Client: The target is the CRISPR-associated endoribonuclease Cas2 from Ignavibacteria: MLVVVSYDVSTKTKSGQKRLKKVAETCLNFGIRAQYSVFECIVDPGQWEILKHELLSIYNPEEDNLRFYFLGSNWQNRVENYGVSKNLKADDPFII

The starting binder is a nanobody: QVQLVESGGGVVQTGDSLMLSCTVSGHDLINVLMGWFRQTPRKQREFVAAIRVTDDKEIYGNSVKGRFTVSRDNAKNMVYLRMNSLKPEDTAVYFCAVHELNSDPSVLVPLKSYWGQGTQVTVSS

The two are predicted to dock like this:
């Protein structure tokens, strides 16, 4: 299934910058960084439990917000991407 | 091909300890999570614990944190689950798993997961 992770964090502090870096690194184990604070992850239910657990251990619930959007297994028709691309569509692999 | 074989399951009493082992063959285990899930007959498979092989970071489910320990032996391609202070609620079939992690952050592709056959753990009152 595709899970979109949106992370709202202030980068005005070094602590916030470190948390964003850790969230990005964690999400990139399962997907791509679609925007600066938006990640697209393809996970099965087991991988999702691991990813969720890691993300909840990183964020600061007093300062940050995490949002998860579950687009399901048939997600290709539910994501549209336009403009200068730093994000690849999930069904458009550039793997050799 | 890739095979995962669990051992060490059995019947124990409340408060006992038990260690599960899993041998992995046919995979290089370079950029993976190795870990454990469990299933009861009427619930979805639950995450128990995992270890990331690149930095040995351990990840635990909330229901087992502080009681269970995940570890691995790289030379033997093995992952372990040490279960302490066992409760009747820990009764389940325990599955070994290997999850491939993304090596190229510019490409969004499905990642493979590999599963063992499972080993029964039963905790009596």
């Amino acid at each position: 299934m595709l899970v979109v992770v949106s992370y709202d964090v202030s980068t005005k502090t070094k602590s916030g910058q470190k948390r964003l870096k850790k969230v990005a690194e964690t999400c990139l184990n399962f997907g791509i960084r679609a925007q600066y604070s938006v990640f697209e992850c393809i996970v099965d239910p087991g991988q999702w439990e691991i990813l969720k657990h890691e993300l909840l251990s990183i964020y600061n619930p007093e300062e940050d917000n995490l949002r998860f959007y579950f687009l399901g297994s048939n997600w290709q028709n539910r994501v549209e991407n336009y403009g200068v691309s730093k994000n690849l569509k999930a069904d458009d692999p550039f793997i050799i | 091909q890739v095979q995962l074989v669990e051992s060490g399951g059995g019947v124990v009493q409340t408060g006992d300890s038990l260690m599960l082992s899993c041998t992995v063959s046919g995979h290089d285990l370079i950029n993976v999570l190795m870990g454990w899930f469990r299933q009861t007959p009427r619930k979805q498979r639950e995450f128990v614990a995992a270890i990331r092989v690149t930095d040995d970071k351990e990840i635990y489910g909330n229901s087992v944190k502080g009681r269970f320990t995940v570890s691995r032996d790289n030379a033997k391609n093995m992952v372990y689950l040490r279960m302490n202070s066992l409760k009747p609620e820990d009764t389940a079939v325990y599955f070994c798993a290997v999850h491939e992690l993304n090596s190229d952050p510019s490409v969004l592709v499905p990642l493979k997961s590999y599963w063992g056959q499972g080993t029964q753990v039963t905790v009596s009152s």

Where do they meet?

Consultant: Every structure and binding effect here is a prediction, and none is measured. Numbering runs sequentially along each chain, without an antibody scheme. The nanobody's CDR3 lies across target L28, N29 and F30 in a helix and I32, E40 and I42 in strands, and also reaches D44 and Q47. Its framework and CDR2 meet the target helix carrying G46, I50, H53 and E54.

Client: The first trial makes binder substitutions R52D and I59D in CDR2, and L108M in CDR3. What happens?

Consultant: The calculation strongly disfavors them, and no reliable pose emerges. Binder R52 originally forms a salt bridge with target E54, I59 rests against that glutamate, and L108 covers target I32, E40 and I42. Aspartates beside E54 plausibly repel it, though no substitution is isolated.

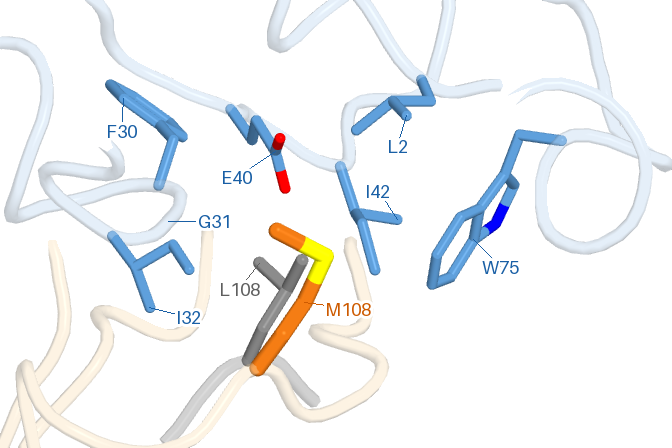
L108M near target I32, E40 and I42, with the old side chain gray, the new one orange and target residues blue. Here and below, any dashes link polar atoms that lie close in one sampled model; the description keeps to bonds found in a majority of the models.

Client: What about I59V, with E100R and L101A in CDR3?

Consultant: That set is strongly disfavored, with no dependable pose. Valine shortens the side chain against target E54, and arginine reverses a charge that only grazes target Q47. Alanine removes most of the leucine covering target N29 and F30, which may be the greater loss.

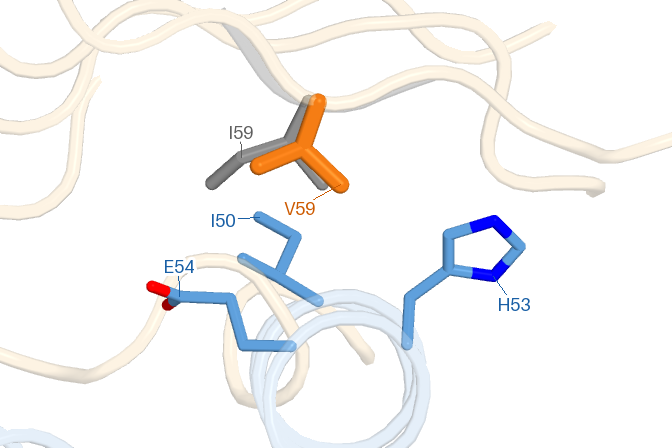
I59V near target I50, H53 and E54, with the variant laid onto the earlier pose.

Client: And L101R, N102D and S106R, all in CDR3?

Consultant: These are also heavily disfavored, and the binder cannot be placed with confidence. Binder S106 only skims target I32, but N102 hydrogen-bonds to the backbone of target L28, N29 and G31. Aspartate lacks asparagine's side-chain donor, while arginine at 101 brings charge against target F30. Either could hurt.

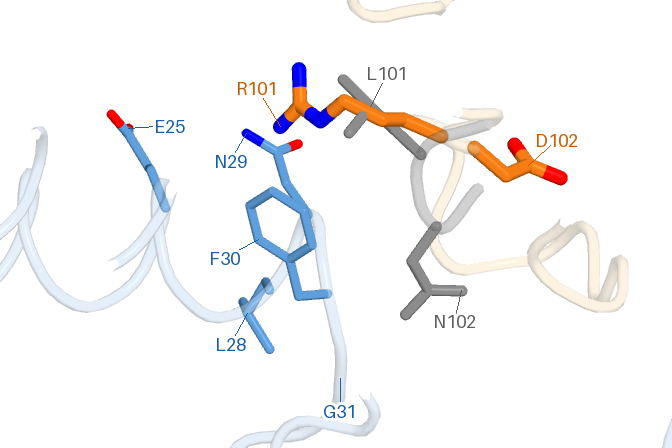
N102D and L101R near target L28, N29, F30 and G31, with the variant laid onto the earlier pose.

Client: How do E100D, L101N and S113G fare in the same loop?

Consultant: The calculation disfavors them by a wide margin and finds no trustworthy pose. Position 100 is peripheral, but asparagine at 101 offers target F30 a polar partner, and glycine removes the serine hydroxyl that bonds to target D44 and Q47. Their effects cannot be separated.

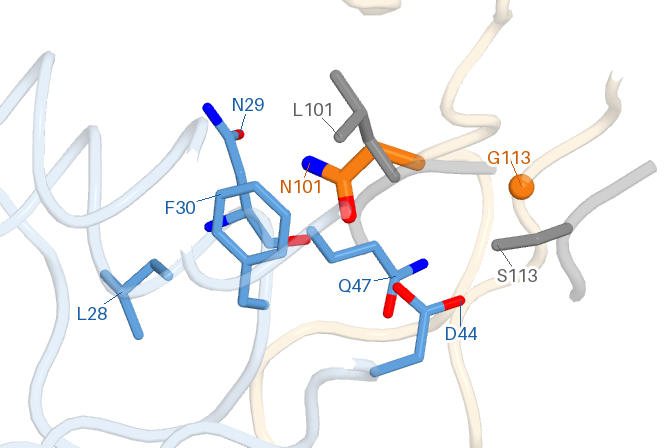
L101N and S113G near target N29, F30, D44 and Q47.

Client: Suppose CDR3 takes P105L, S106I and L111T.

Consultant: The combination is strongly disfavored, again without a reliable pose. In the starting design, binder P105 sits on target L28 and L111 on target F30. Replacing proline and adding branched residues might reshape the loop, but the contacts do not establish a cause.

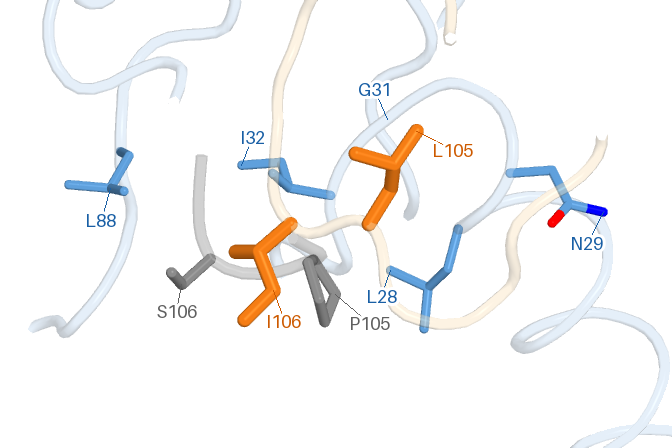
P105L and S106I near target L28, N29, G31 and I32.

Client: What of L33P in CDR1, with N102Y and S106G?

Consultant: They are sharply disfavored, and the pose is uncertain. Binder L33 originally touches target F30 and I50. Proline and glycine could both disturb their loops, while tyrosine removes the small amide that bonds to the target backbone.

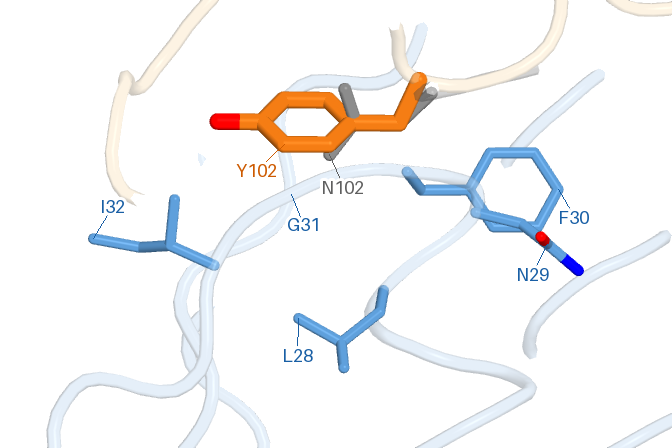
N102Y near target L28, N29, F30, G31 and I32.

Client: And L101F alone?

Consultant: It is disfavored by the calculation, with no convincing pose. Phenylalanine keeps the position hydrophobic, so I infer that the patch at target N29 and F30 suits leucine's shape better than a larger, flat ring.

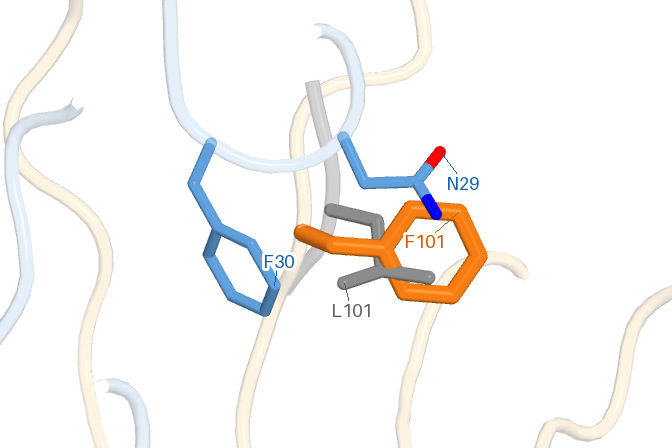
L101F beside target N29 and F30.

Client: How about L111N alone?

Consultant: The calculation favors it, and it becomes the current lead. Leucine rests on target F30, whereas the asparagine variant hydrogen-bonds through its backbone to target Q47. Since that bond does not use the new side chain, the benefit may come from how the loop settles.

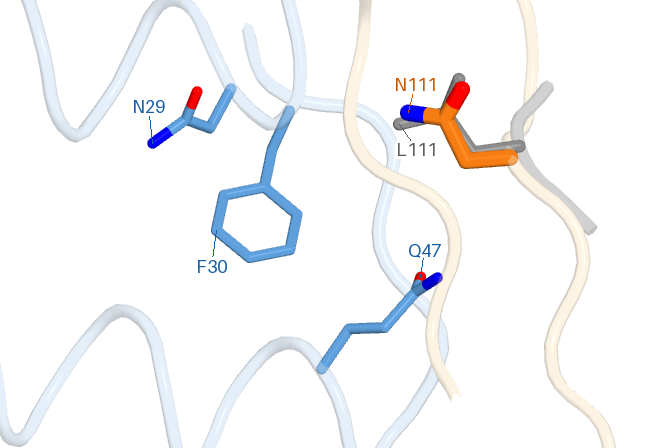
L111N near target N29, F30 and Q47.

Client: On that lead, what do L101I, S106R and L108S do?

Consultant: They are strongly disfavored. In the current lead, binder L108 reaches target W75 as well as I32, E40 and I42, and S106 touches target N87. Neither replacement holds a steady contact. Isoleucine at 101 keeps target N29 but loses F30, and binder N102 loses its bonds to target L28 and G31. Binder K57 gains a salt bridge with target E54, apparently too little to offset the loosened CDR3.

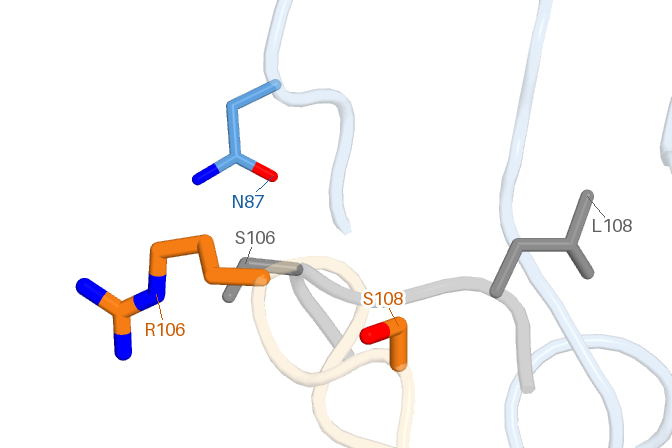
L108S and S106R with target N87, the old binder laid onto the new pose.

Client: What does I59E do by itself?

Consultant: It is heavily disfavored by the calculation. Isoleucine lies against target E54. Glutamate still touches it, and target H53 too, but brings a negative charge close to E54. Repulsion is the likely explanation.

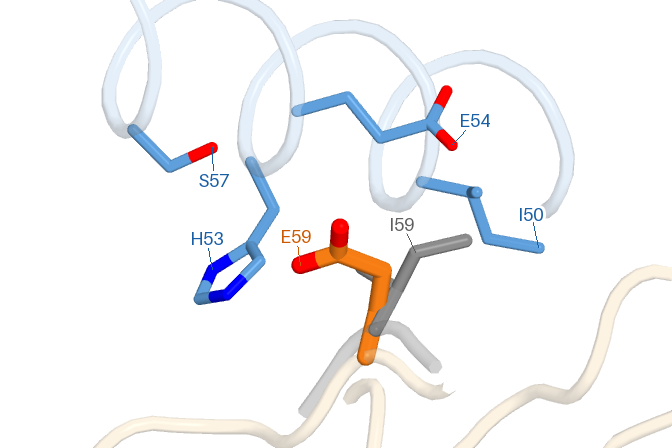
I59E near target I50, H53, E54 and S57.

Client: How does L33T fare with H99F and P105K in CDR3?

Consultant: This set is favored, and all of it joins the current lead. Phenylalanine keeps histidine's contacts with target Q47 and I50 and adds G46, plausibly because a nonpolar ring fits well over the surface that glycine leaves open. Lysine rests on target L28, which proline only brushes in the preceding lead. Threonine gives up target F30 and barely reaches I50. No single substitution can take the credit.

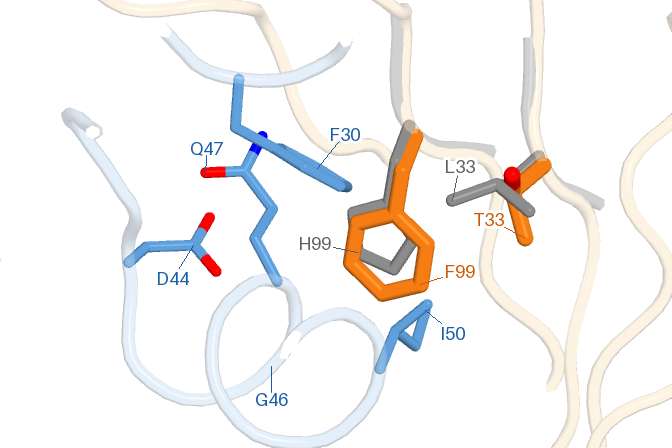
H99F and L33T near target F30, G46, Q47 and I50.

Client: What if F99Y follows?

Consultant: The calculation strongly disfavors it. Tyrosine covers the same target residues, G46, Q47 and I50, but binder S113 loses its hydrogen bond to Q47. The added hydroxyl may crowd or disturb that neighboring polar interaction.

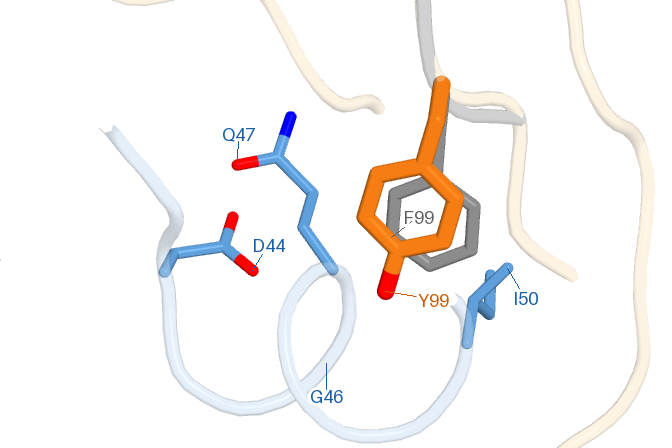
F99Y near target D44, G46, Q47 and I50.

Client: And N102Y, L108E and P110L in CDR3?

Consultant: Together they are strongly disfavored. Tyrosine keeps the backbone bond to target N29 and lies on F30, G31 and I32, but the bonds to L28 and G31 disappear. Glutamate at 108 leaves leucine's largely hydrophobic patch, perhaps repelled by target E40. Leucine at 110 adds target V43 to proline's I42 contact, while binder K105 loses target L28. The new packing seems not to replace what is lost.

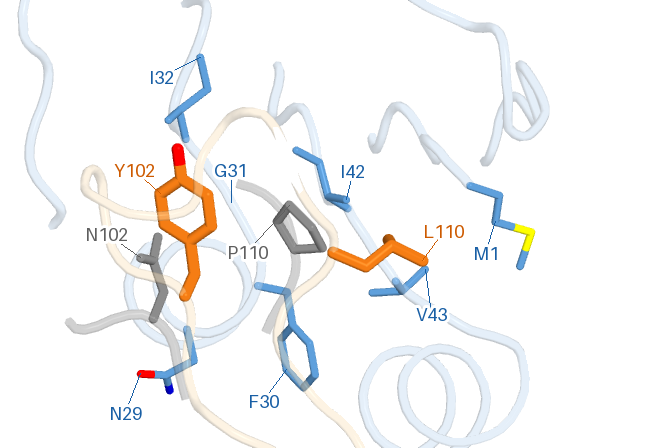
N102Y and P110L near target N29, F30, G31, I32, I42 and V43.

Client: What about I59V, P110E and S113T?

Consultant: The calculation favors them, making this the current lead. Valine keeps target H53 and E54, glutamate retains proline's contact with target I42, and threonine preserves the bonds to target D44 and Q47. These unchanged contacts do not explain the gain. Still, valine is tolerated here, suggesting that its companions or the older background account for its earlier result.

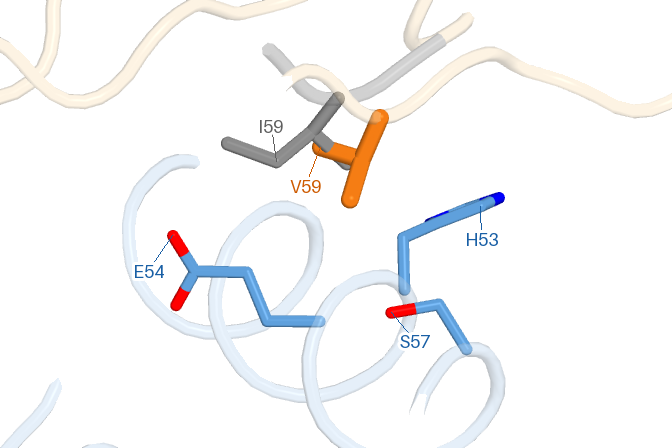
I59V near target H53, E54 and S57.

Client: How do T33N, F99Y and L101M compare?

Consultant: They are disfavored by a large margin. Asparagine at 33 sits more closely on target I50, tyrosine keeps phenylalanine's partners, and binder N102 gains contact with target F30. Methionine at 101, however, loses F30 and retains only N29. That may contribute, though F99Y is already disfavored alone in the preceding lead.

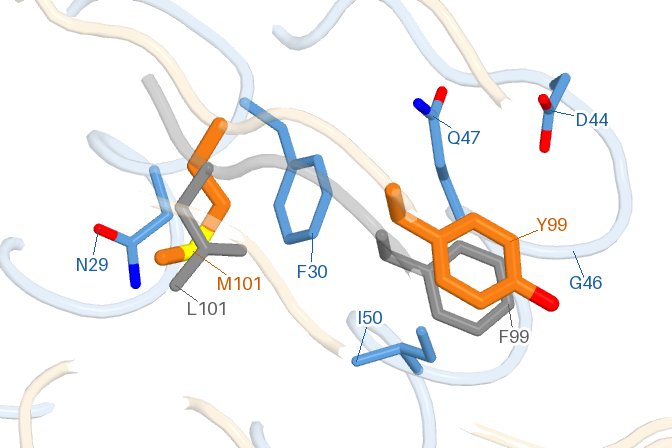
F99Y and L101M near target N29, F30, G46, Q47 and I50.

Client: And T113N alone?

Consultant: This substitution is disfavored. Asparagine keeps threonine's hydrogen bonds to target D44 and Q47 and adds packing against Q47, so the contacts offer no clear explanation. A compact hydroxyl side chain may simply fit better.

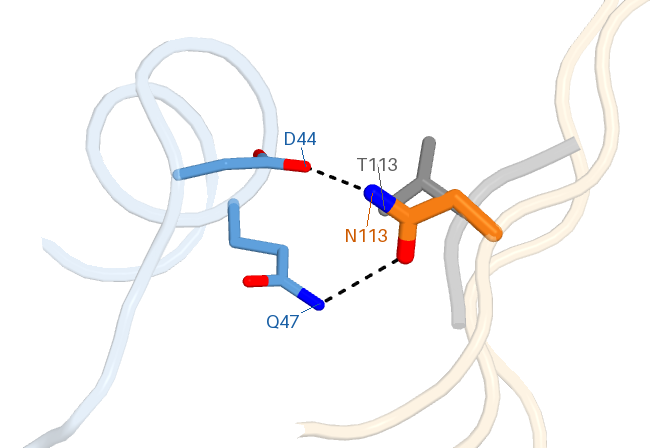
T113N beside target D44 and Q47.

Client: What happens with L101Y, N102Y and L108R?

Consultant: The calculation strongly disfavors them and gives no reliable pose. Bulky rings replace the leucine on target F30 and the asparagine bonded to the target backbone. Arginine could in principle pair with target E40, but it also brings charge to the hydrophobic I32, I42 and W75 nearby.

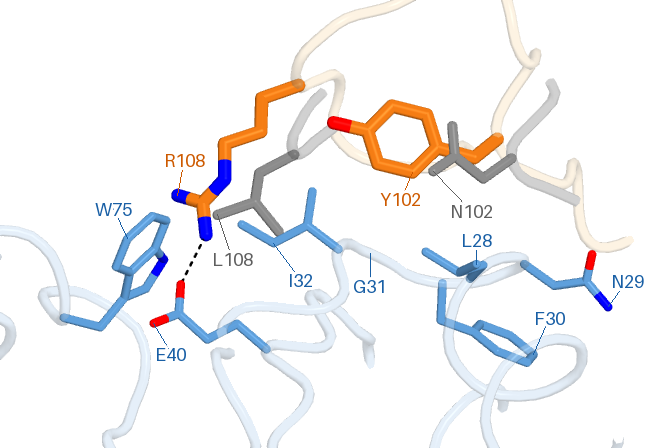
L108R and N102Y near target N29, F30, I32, E40 and W75.

Client: And N102G, S106R and K112A in CDR3?

Consultant: These are heavily disfavored, leaving the pose uncertain. In the current lead, binder S106 only skims target I32, N87 and A90, and K112 grazes target Q47. Losing the bonding amide at 102 is therefore the likeliest cause, though it is not isolated.

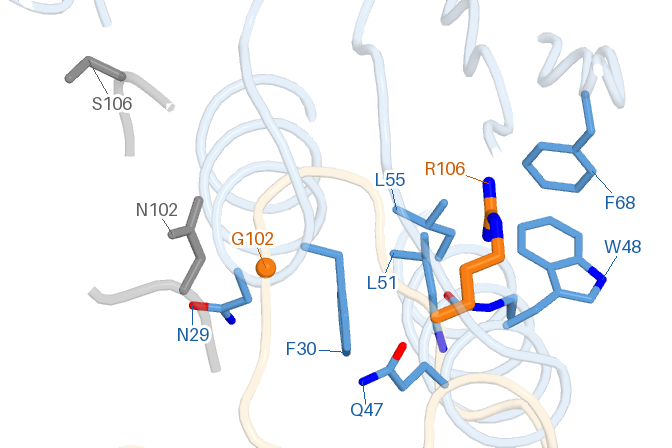
S106R and N102G with target N29, F30, Q47 and W48, the variant laid onto the earlier pose.

Client: Which design is best overall?

Consultant: The one carrying L33T, I59V, H99F, P105K, P110E, L111N and S113T. The calculation strongly favors it over the start and predicts its interface with confidence.

Its sequence is: QVQLVESGGGVVQTGDSLMLSCTVSGHDLINVTMGWFRQTPRKQREFVAAIRVTDDKEVYGNSVKGRFTVSRDNAKNMVYLRMNSLKPEDTAVYFCAVFELNSDKSVLVENKTYWGQGTQVTVSS

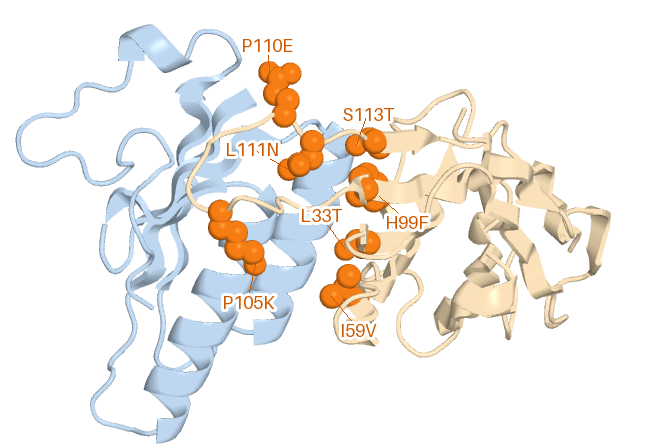
The final complex, with the target pale blue, the binder pale orange and side chains that differ from the start as orange spheres.

Client: So what does this target want from a binder?

Consultant: The predictions favor a CDR3 with leucine at 101 on target N29 and F30, asparagine at 102 bonding to the backbone of target L28, N29 and G31, and leucine at 108 over target I32, I42 and W75. Every variant replacing one of these is disfavored, though mostly alongside other substitutions.

Around target Q47, they favor phenylalanine at binder 99, asparagine at 111 and a small hydroxyl residue at 113 that also reaches target D44. Along that helix, the best design keeps framework F37 and F47 on target I50, R52 paired with target E54, and a small hydrophobic residue at 59.

They argue against negative charge beside target E54, tyrosine at binder 99, larger rings at 101, asparagine at 113, and polar or charged residues at 108.